A single tryptophan, the only one in its sequence, marked the binding site on the target, a kinesin light chain from Rotaria (possibly one domain of it). Around it lay a largely helical surface of aromatic, aliphatic and charged side chains.

Target sequence: MGDYRKALEFYEKALKIRDKALPPNHPSLAGSHLNFAVCYERMGDYAEALNALKNAFQIQQKTFQEGNPNFALTYSWLGRVHRSMKDYSKALENFEKCLAIFQQTLPERHPHQAITYSNIGDVHQLLGDYEMSLSFHRKALDIQENVQCNPLECATTYINLGETYREMKDYPTALTYFQKGLQIRQNNLPKNHPDLAIIYHNLAKVYLATRQYSMAMKNVEQAVEIAQEKLPSNHPHLLDYKETFEKIQKKL

Starting minibinder sequence: MSYEDLTKEEKLFLKYEDMVEDYGQKNLLRNASNDEYFDRFDDKNFSTIDNFEEALKELKEEEKQ

Co-folded model of the target and the binder:
């Protein structure tokens, strides 16, 4: 779970101090509530996350006109929380509002648009709209490859493309994208980093689906090993990796 | 109430909260994306919170002297 409880306590203290020093509904207070929403969402407390986002939104509405860039971040996190709750219609609604603001206020091909395209693509993949998912992830990748040279952002987009192709059962294309993401993360992260475990697990799922059980087991064992070292025993990723491990074990 | 009315401890707190790569406008957009992207940036924020706790300990020891 990371140390989100400690972060939440830190942000609660900061809000109390700002309440003393700032007028009611000062725009900086909206930022405090956004920090709460992040912590609550990561902890799985979605009702509290939505309440925090509502508080941030109410403060912003008293200061800014509709379409103001300060709403984009709030819309993006509303989209994320609804995605986590599997309310994909509301997730898309909020991410599209975020995108519309960036399209009106930022240059074409800005990195913030790439992030938003990825968020929309993820929801379409979860809905099973794979052609829409590919379209949005390719838009994100086009920006990331040409505007900003951060290879780790490209790696994330490669993984998202790989996941979409795996769901489409295009396993050769999925493997190609997962290998691109793996190469970048191996070159930029420690060998025991949790972001590598994600790729090993994705590779294991493809090898399981293509009946390559020895390769599937090798990859899922790496994912479990990293997750057991770096993540709490109740972390959703570790539980997911163990479930995949058991599925592969039944085939051996 | 104003910033000048805050204690030294409260001012130190706000200084470090500003240094946490704020989950606000700049970093919360990135943190709304894929989970692995968030984890990388969270390590920096958590270490800054740890650094605040060390600075607070030093402030309290100075006030005892």
């Amino acid at each position: 779970m990371g140390d989100y409880r400690k972060a939440l306590e830190f942000y609660e203290k900061a809000l109390k101090i700002r309440d003393k020093a700032l007028p009611p509904n000062h725009p900086s207070l909206a930022g405090s509530h956004l920090n709460f929403a992040v912590c609550y969402e990561r902890m799985g407390d979605y009702a509290e996350a939505l309440n925090a986002l509502k508080n941030a939104f109410q403060i912003q509405q008293k200061t800014f006109q509709e379409g103001n860039p300060n709403f984009a971040l709030t819309y993006s996190w509303l989209g994320r929380v609804h995605r986590s709750m599997k309310d994909y219609s509301k997730a898309l609604e909020n991410f599209e509002k975020c995108l519309a603001i960036f399209q009106q206020t930022l240059p074409e091909r800005h990195p913030h648009q790439a992030i938003t395209y990825s968020n929309i693509g993820d929801v379409h993949q979860l809905l099973g709209d794979y052609e829409m998912s590919l379209s949005f992830h390719r838009k994100a990748l086009d920006i990331q490859e040409n505007v900003q040279c951060n290879p780790l952002e490209c790696a994330t987009t490669y993984i998202n493309l790989g996941e979409t192709y795996r769901e489409m059962k295009d396993y050769p294309t999925a493997l190609t994208y997962f290998q691109k993401g793996l190469q970048i993360r191996q070159n930029n992260l420690p060998k025991n980093h949790p972001d590598l475990a994600i790729i090993y697990h994705n590779l294991a799922k493809v090898y399981l689906a293509t009946r390559q059980y020895s390769m599937a087991m090798k990859n899922v064992e790496q994912a479990v090993e990293i997750a057991q070292e770096k993540l709490p025993s109740n972390h959703p990723h570790l539980l997911d990796y163990k479930e995949t491990f058991e599925k592969i074990q039944k085939k051996l | 109430m104003s910033y000048e009315d805050l204690t030294k401890e409260e001012k130190l707190f706000l200084k470090y909260e500003d240094m946490v790569e704020d989950y606000g406008q700049k970093n919360l957009l990135r943190n709304a994306s894929n989970d692995e992207y968030f984890d990388r940036f969270d390590d920096k924020n958590f270490s800054t919170i740890d650094n605040f706790e060390e600075a607070l300990k030093e402030l309290k020891e100075e006030e005892k002297q």

Nothing was measured in a laboratory: every structure and every effect was a computational prediction. Each mutant was made from, and compared with, the best design so far, called the template.

## Mutant 1: L6M/E10V

With L6M/E10V, the binder was predicted to bind the target less tightly. The changes replaced a loop leucine with methionine and removed an acid from the first helix. Neither design could be placed reliably on the target, so no contacts explained the result. The starting design remained the template.

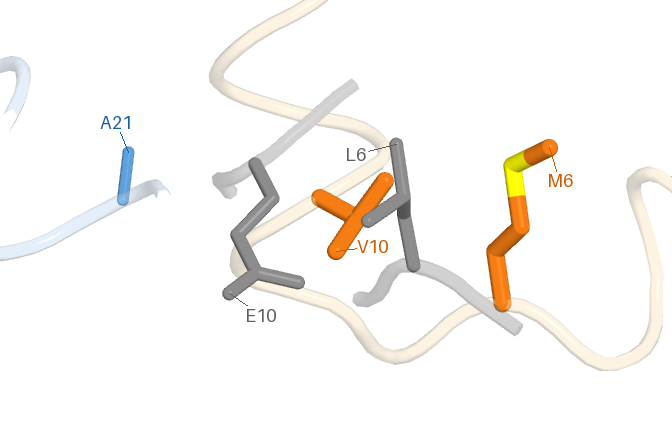
L6M/E10V near target Ala21, with the old binder laid onto the new pose, old side chains in gray, new ones in orange and target residues in blue. In every panel, a dashed line is a polar contact in that particular model; the text counts only contacts that most of the models share.

## Mutant 2: E17D

The E17D variant showed improved predicted binding and became the template. The complex now had a well-defined arrangement, in which Asp17 of the binder's first helix lay against target Phe10 and Ala14 and formed a salt bridge with Arg18. Why the shorter acid did better was unclear, since Glu17 had no dependable contacts for comparison.

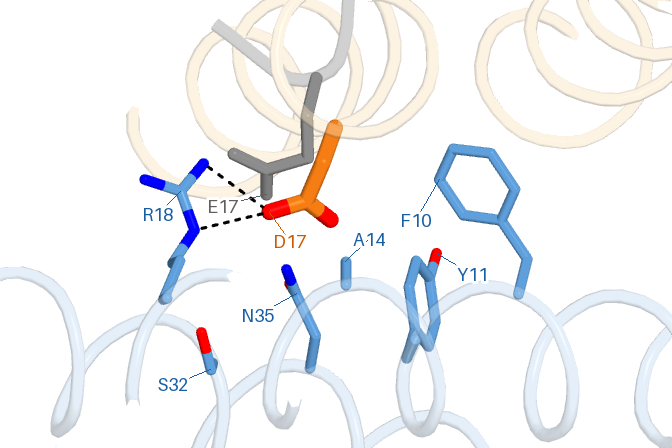
E17D among target Phe10, Tyr11, Ala14, Arg18 and Asn35.

## Mutant 3: Y16R/D18E/E53D

In the Y16R/D18E/E53D variant, the modelled association was far weaker than in the template. Binder Tyr16 had rested on target Phe10, while Asp18 and the second helix's Glu53 had paired with target Arg18 and Lys6, respectively. The mutant had no reliable placement and was discarded. Losing aromatic packing or resizing either acid could have been responsible.

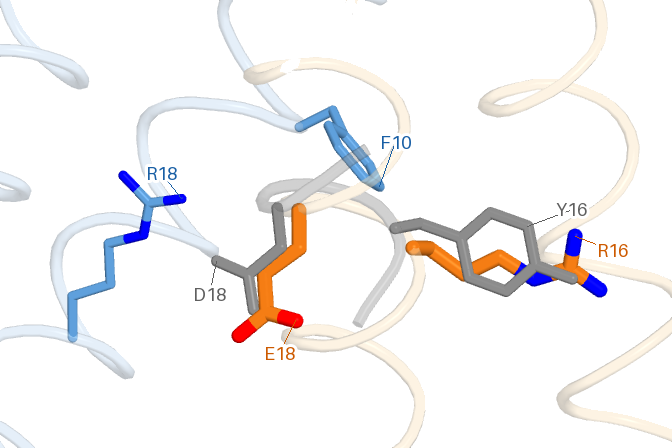
Y16R and D18E beside target Phe10 and Arg18.

## Mutant 4: V20H/E53K

V20H/E53K was predicted to impair binding and was not kept. It put a polar ring where binder Val20 had met target Tyr11, and a positive charge where binder Glu53 had paired with target Lys6. Poorer packing and repulsion were both plausible causes, but the new complex was too uncertain to distinguish them.

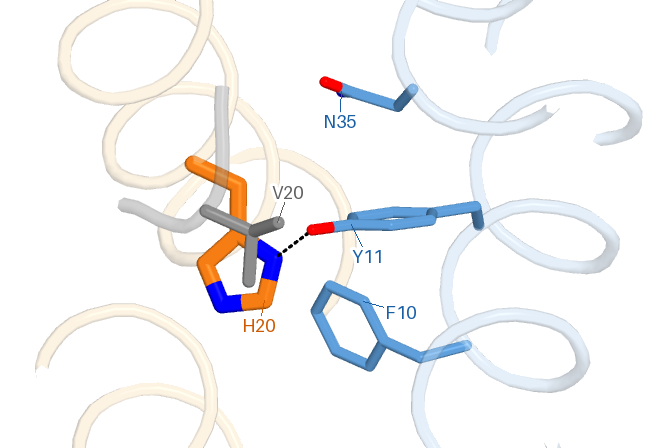
V20H near target Phe10, Tyr11 and Asn35.

## Mutant 5: V20I

With V20I, computed binding improved, and the change was carried forward. Binder Val20 had contacted target Tyr11, whereas Ile20 reached Phe10 as well. The extra carbon probably filled the space beside these two rings more completely while keeping it nonpolar.

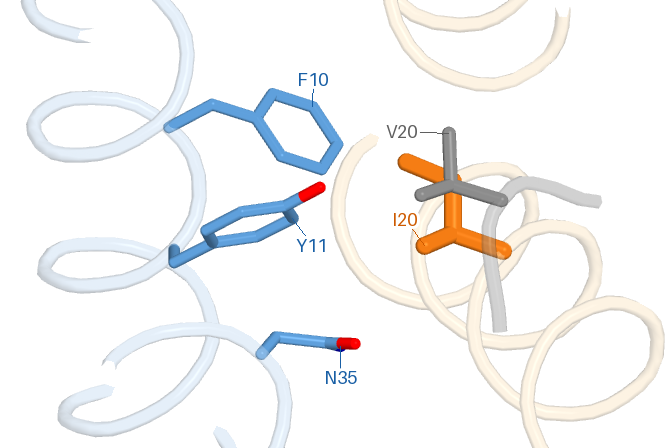
V20I near target Phe10, Tyr11 and Asn35.

## Mutant 6: F13Y/D17E/F38L

With F13Y/D17E/F38L, the binder was predicted to hold the target more tightly, and all three changes entered the template. Binder Tyr13 retained the phenylalanine's contacts with target Phe10, Lys13 and Ile17. The restored Glu17 kept the aspartate's partners and added a hydrogen bond to target Asn35. In the second helix, Phe38 had met target Pro194 and Leu231, whereas Leu38 lay against target Arg42 and the tryptophan, Trp77.

Binder Leu14 and Ala32 also gained contacts with target Ala14 and Arg80, respectively. No single change could be credited, particularly as aspartate had earlier outperformed glutamate at position 17.

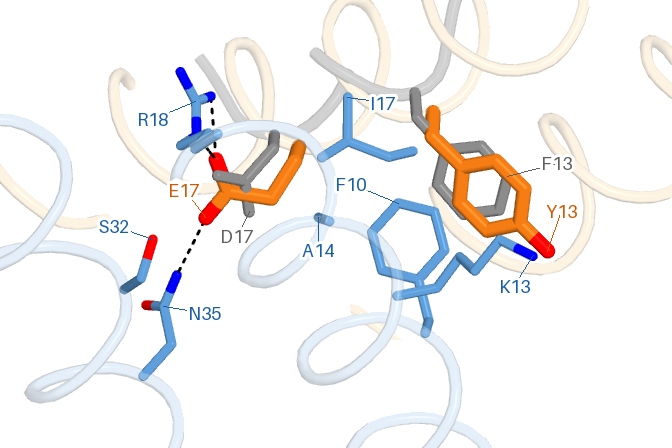
D17E and F13Y among target Phe10, Lys13, Ala14, Ile17, Arg18 and Asn35.

## Mutant 7: E21D/L28M

The E21D/L28M variant showed improved binding in the prediction and became the template. In the first helix, Glu21 had only grazed the target, but Asp21 formed a salt bridge with target Arg18 and a hydrogen bond to Asn35. Binder Met28 preserved the leucine's packing and backbone hydrogen bond with target Trp77, while shifting from Leu34 to Val38. A better-placed acid, a more flexible hydrophobic chain, or both may have helped.

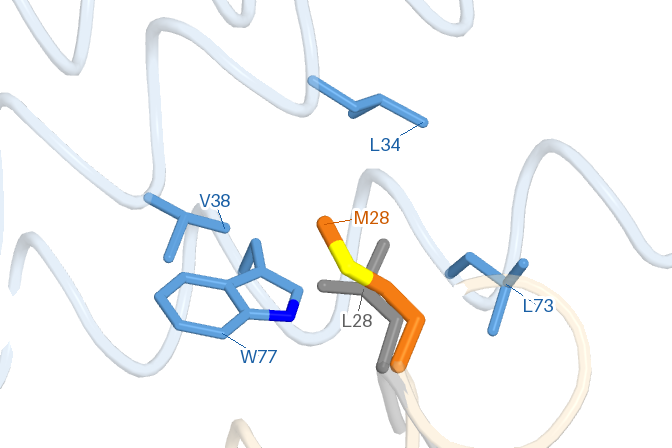
L28M among target Leu34, Val38, Leu73 and Trp77.

## Mutant 8: E10H

In the E10H variant, predicted binding was far weaker than in the template, so Glu10 was retained. Both side chains touched target Ile17, but histidine lost the salt bridge to target Lys20. As this was the only change, the charge pair seemed an important anchor for the first helix.

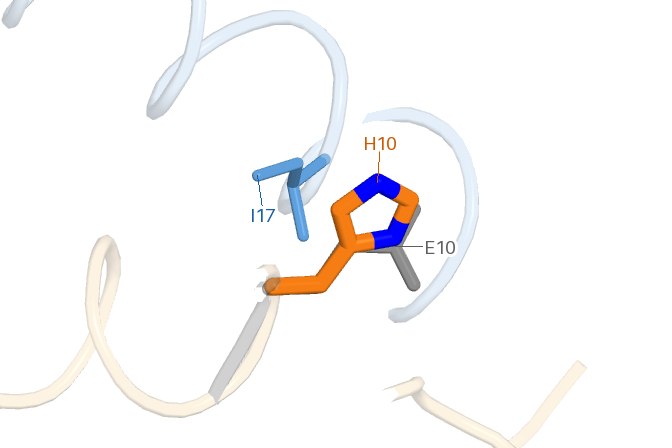
E10H beside target Ile17, with the old binder superimposed on the new pose.

## Mutant 9: D39N

D39N appeared to have little effect on computed binding and was not adopted. Asp39, in the binder's second helix, had formed a salt bridge with target Arg42 and a hydrogen bond to His235. Asn39 made only a hydrogen bond to Arg42, while binder Asn45 gained one to target Tyr11. A neutral polar group apparently sufficed.

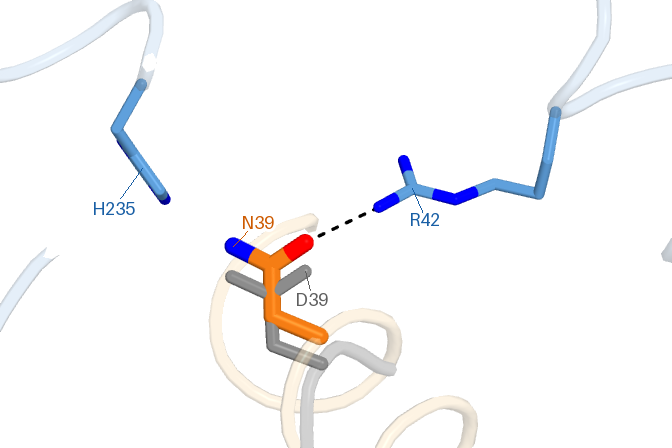
D39N near target Arg42 and His235.

## Mutant 10: R30D/N45W

With R30D/N45W, modelled binding weakened sharply, and the template stood. Binder Arg30, late in the first helix, had paired with target Glu153; Asp30 merely brushed target Ile115. In the second helix, Asn45 had scarcely reached target Tyr11, whereas Trp45 hydrogen-bonded to it and pressed against Tyr4, Tyr11, Val38, Cys39 and Arg42. However, the binder shifted, and its Ala32 lost target Ser76, Trp77 and Arg80. The new packing may have come at the expense of the overall fit.

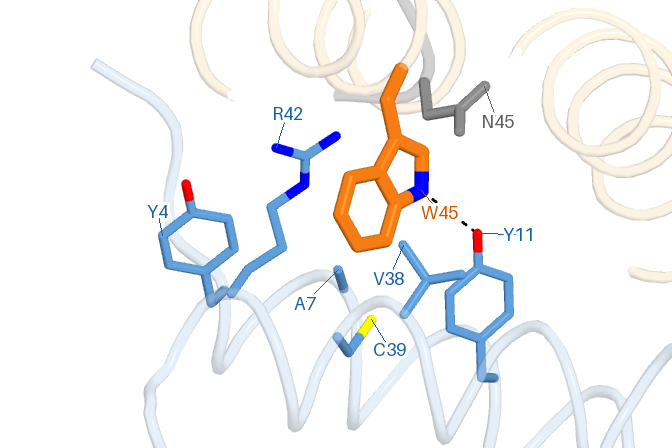
N45W among target Tyr4, Tyr11, Val38, Cys39 and Arg42.

## Mutant 11: Y13F/A32L

With Y13F/A32L, the binder was predicted to bind much less tightly, and neither change was kept. Position 13 retained its partners. Binder Ala32, however, had nestled against target Ser76, Trp77 and Arg80, with a backbone hydrogen bond to Arg80, while Leu32 made only glancing contacts. Leucine was probably too large for this close approach, although a role for the lost tyrosine hydroxyl could not be excluded.

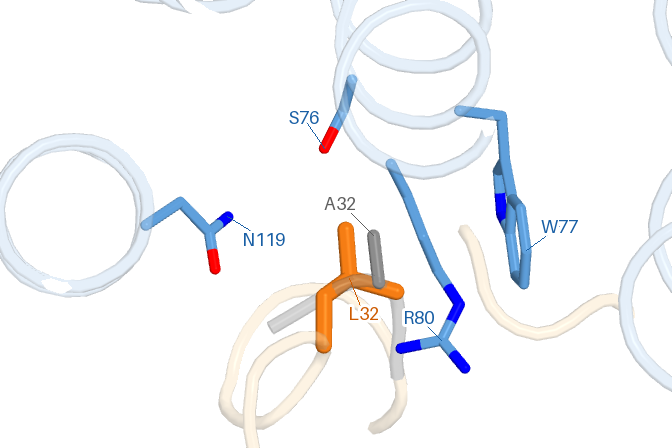
A32L near target Ser76, Trp77, Arg80 and Asn119.

## Mutant 12: N31E/D35Y

The N31E/D35Y variant showed reduced predicted binding and was set aside. Binder position 31 only skimmed target Trp77 and Arg80 in either form. In the second helix, Tyr35 exchanged the aspartate's salt bridge with target Arg80 for packing and a hydrogen bond with Arg42. Binder Ala32 also lost its packing against Arg80. These losses may have outweighed a new backbone hydrogen bond from binder Ser33 to target Asn119.

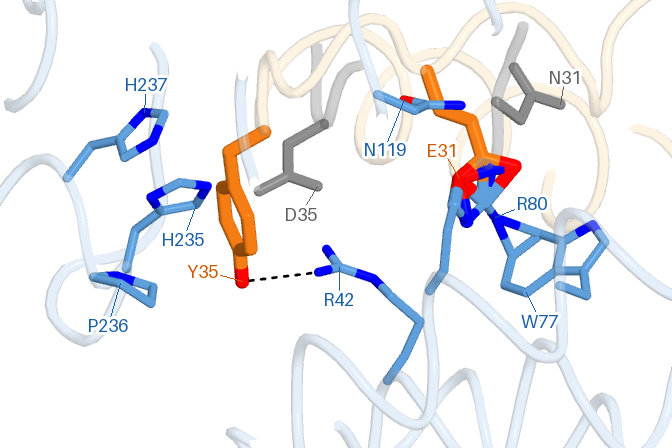
D35Y and N31E near target Arg42, Trp77, Arg80 and Asn119.

## Mutant 13: E10V/F52W

In the E10V/F52W variant, the computed association was far weaker than in the template, which was retained. No trustworthy arrangement emerged. Valine could not reproduce binder Glu10's salt bridge with target Lys20, a likely cause given E10H. Enlarging Phe52, which had lain on target Phe10 from the second helix, may also have contributed.

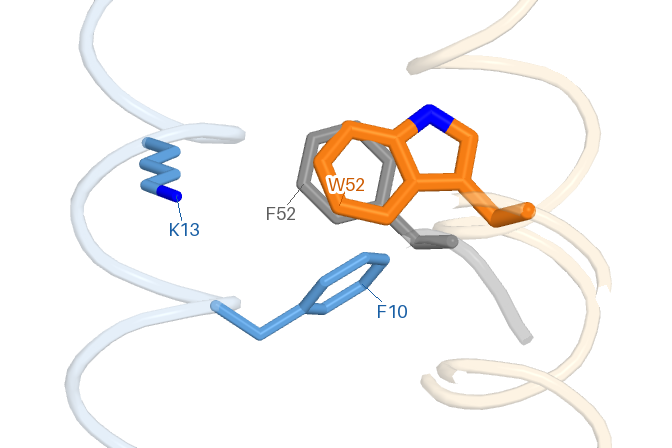
F52W beside target Phe10 and Lys13.

## Mutant 14: N45E

N45E was predicted to impair binding and was dropped. Binder Glu45 turned a marginal contact with target Tyr11 into packing and a hydrogen bond. Yet the binder moved: its Ala32 left target Ser76 and Trp77, and its Asp35 lost the salt bridge with target Arg80. As with Trp45, closer engagement here seemed to disturb the fit around Trp77.

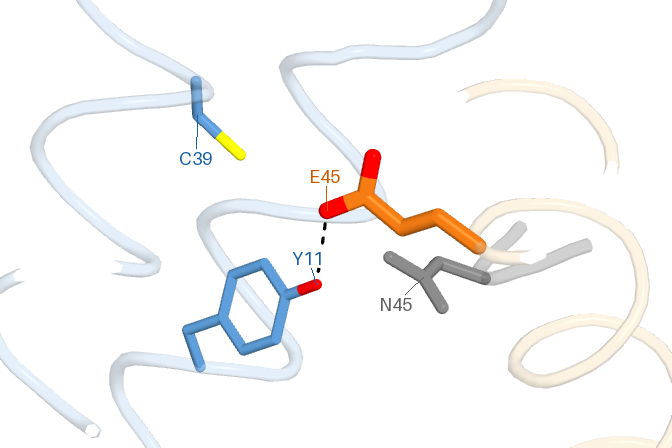
N45E near target Tyr11 and Cys39.

## Mutant 15: N31A/D42I

With N31A/D42I, predicted binding improved, giving a new template. Binder Ala31 made a backbone hydrogen bond to target Arg80, which Asn31 had hardly contacted. In the second helix, Ile42 gave up the aspartate's interactions with target Tyr4 and Arg42 and settled on Val38. Binder Phe41 also reached Val38, and Glu17 and Ile20 gained packing on target Arg18 and Phe10, although Leu14 and Glu17 lost other contacts. Nonpolar cover of Val38 or a closer backbone approach could have explained the gain.

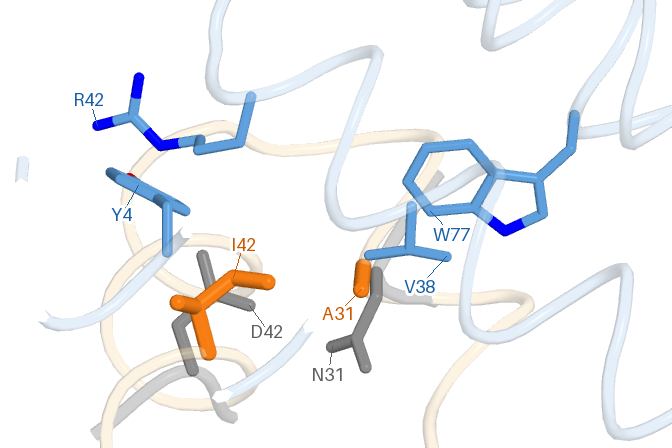
D42I and N31A among target Tyr4, Val38, Arg42 and Trp77.

## Mutant 16: R30Q/I42F/F52A

With R30Q/I42F/F52A, the binder was predicted to bind about as tightly as before, and the template was unchanged. Binder Gln30 traded the salt bridge with target Glu153 for packing on Ile115. Phe42 extended from target Val38 to Tyr4, Cys39 and Arg42, and Ala52 still met target Phe10. Binder Gln25 gained a hydrogen bond to target Asn70, while Glu17 and Ile49 lost packing on target Phe10 and Tyr11, respectively. These positions may have been tolerant, or gains and losses may have cancelled.

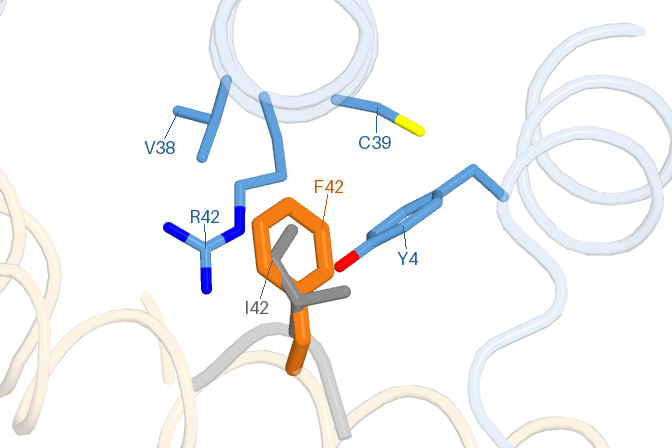
I42F among target Tyr4, Val38, Cys39 and Arg42.

## The preferred interface

Mutant 15 was the best design overall, with far stronger predicted binding than the start, from which it differed by F13Y/V20I/E21D/L28M/N31A/F38L/D42I.

Final sequence: MSYEDLTKEEKLYLKYEDMIDDYGQKNMLRAASNDEYLDRFIDKNFSTIDNFEEALKELKEEEKQ

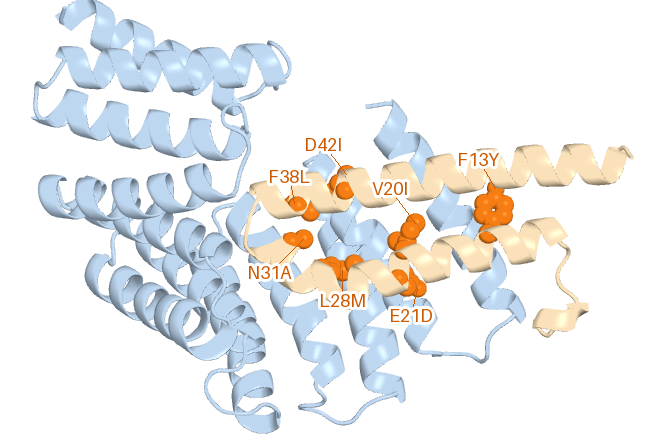
The whole final complex, with the target in pale blue, the binder in pale orange and side chains that differ from the start as orange spheres.

The predictions favored nonpolar cover of two target patches. Binder Tyr13, Tyr16, Ile20 and Ile49 gathered around target Phe10 and Tyr11, with isoleucine preferred to valine at position 20. Binder Met28, Leu38, Phe41 and Ile42 covered the region of target Val38 and Trp77, while small residues at 31 and 32 seemed to let the backbone reach target Arg80.

Around these patches, the predictions favored acids facing the target's basic residues: binder Glu10 with Lys20; Glu17, Asp18 and Asp21 with Arg18; Asp35 with Arg80; and Glu53 with Lys6. The case for charge was clearest at position 10, whereas position 39 accepted a neutral amide. The predictions argued against removing the acid at 10 or enlarging Asn45 and, less certainly because other changes accompanied them, against bulk at 32, tyrosine at 35 and charge reversal at 30 or 53.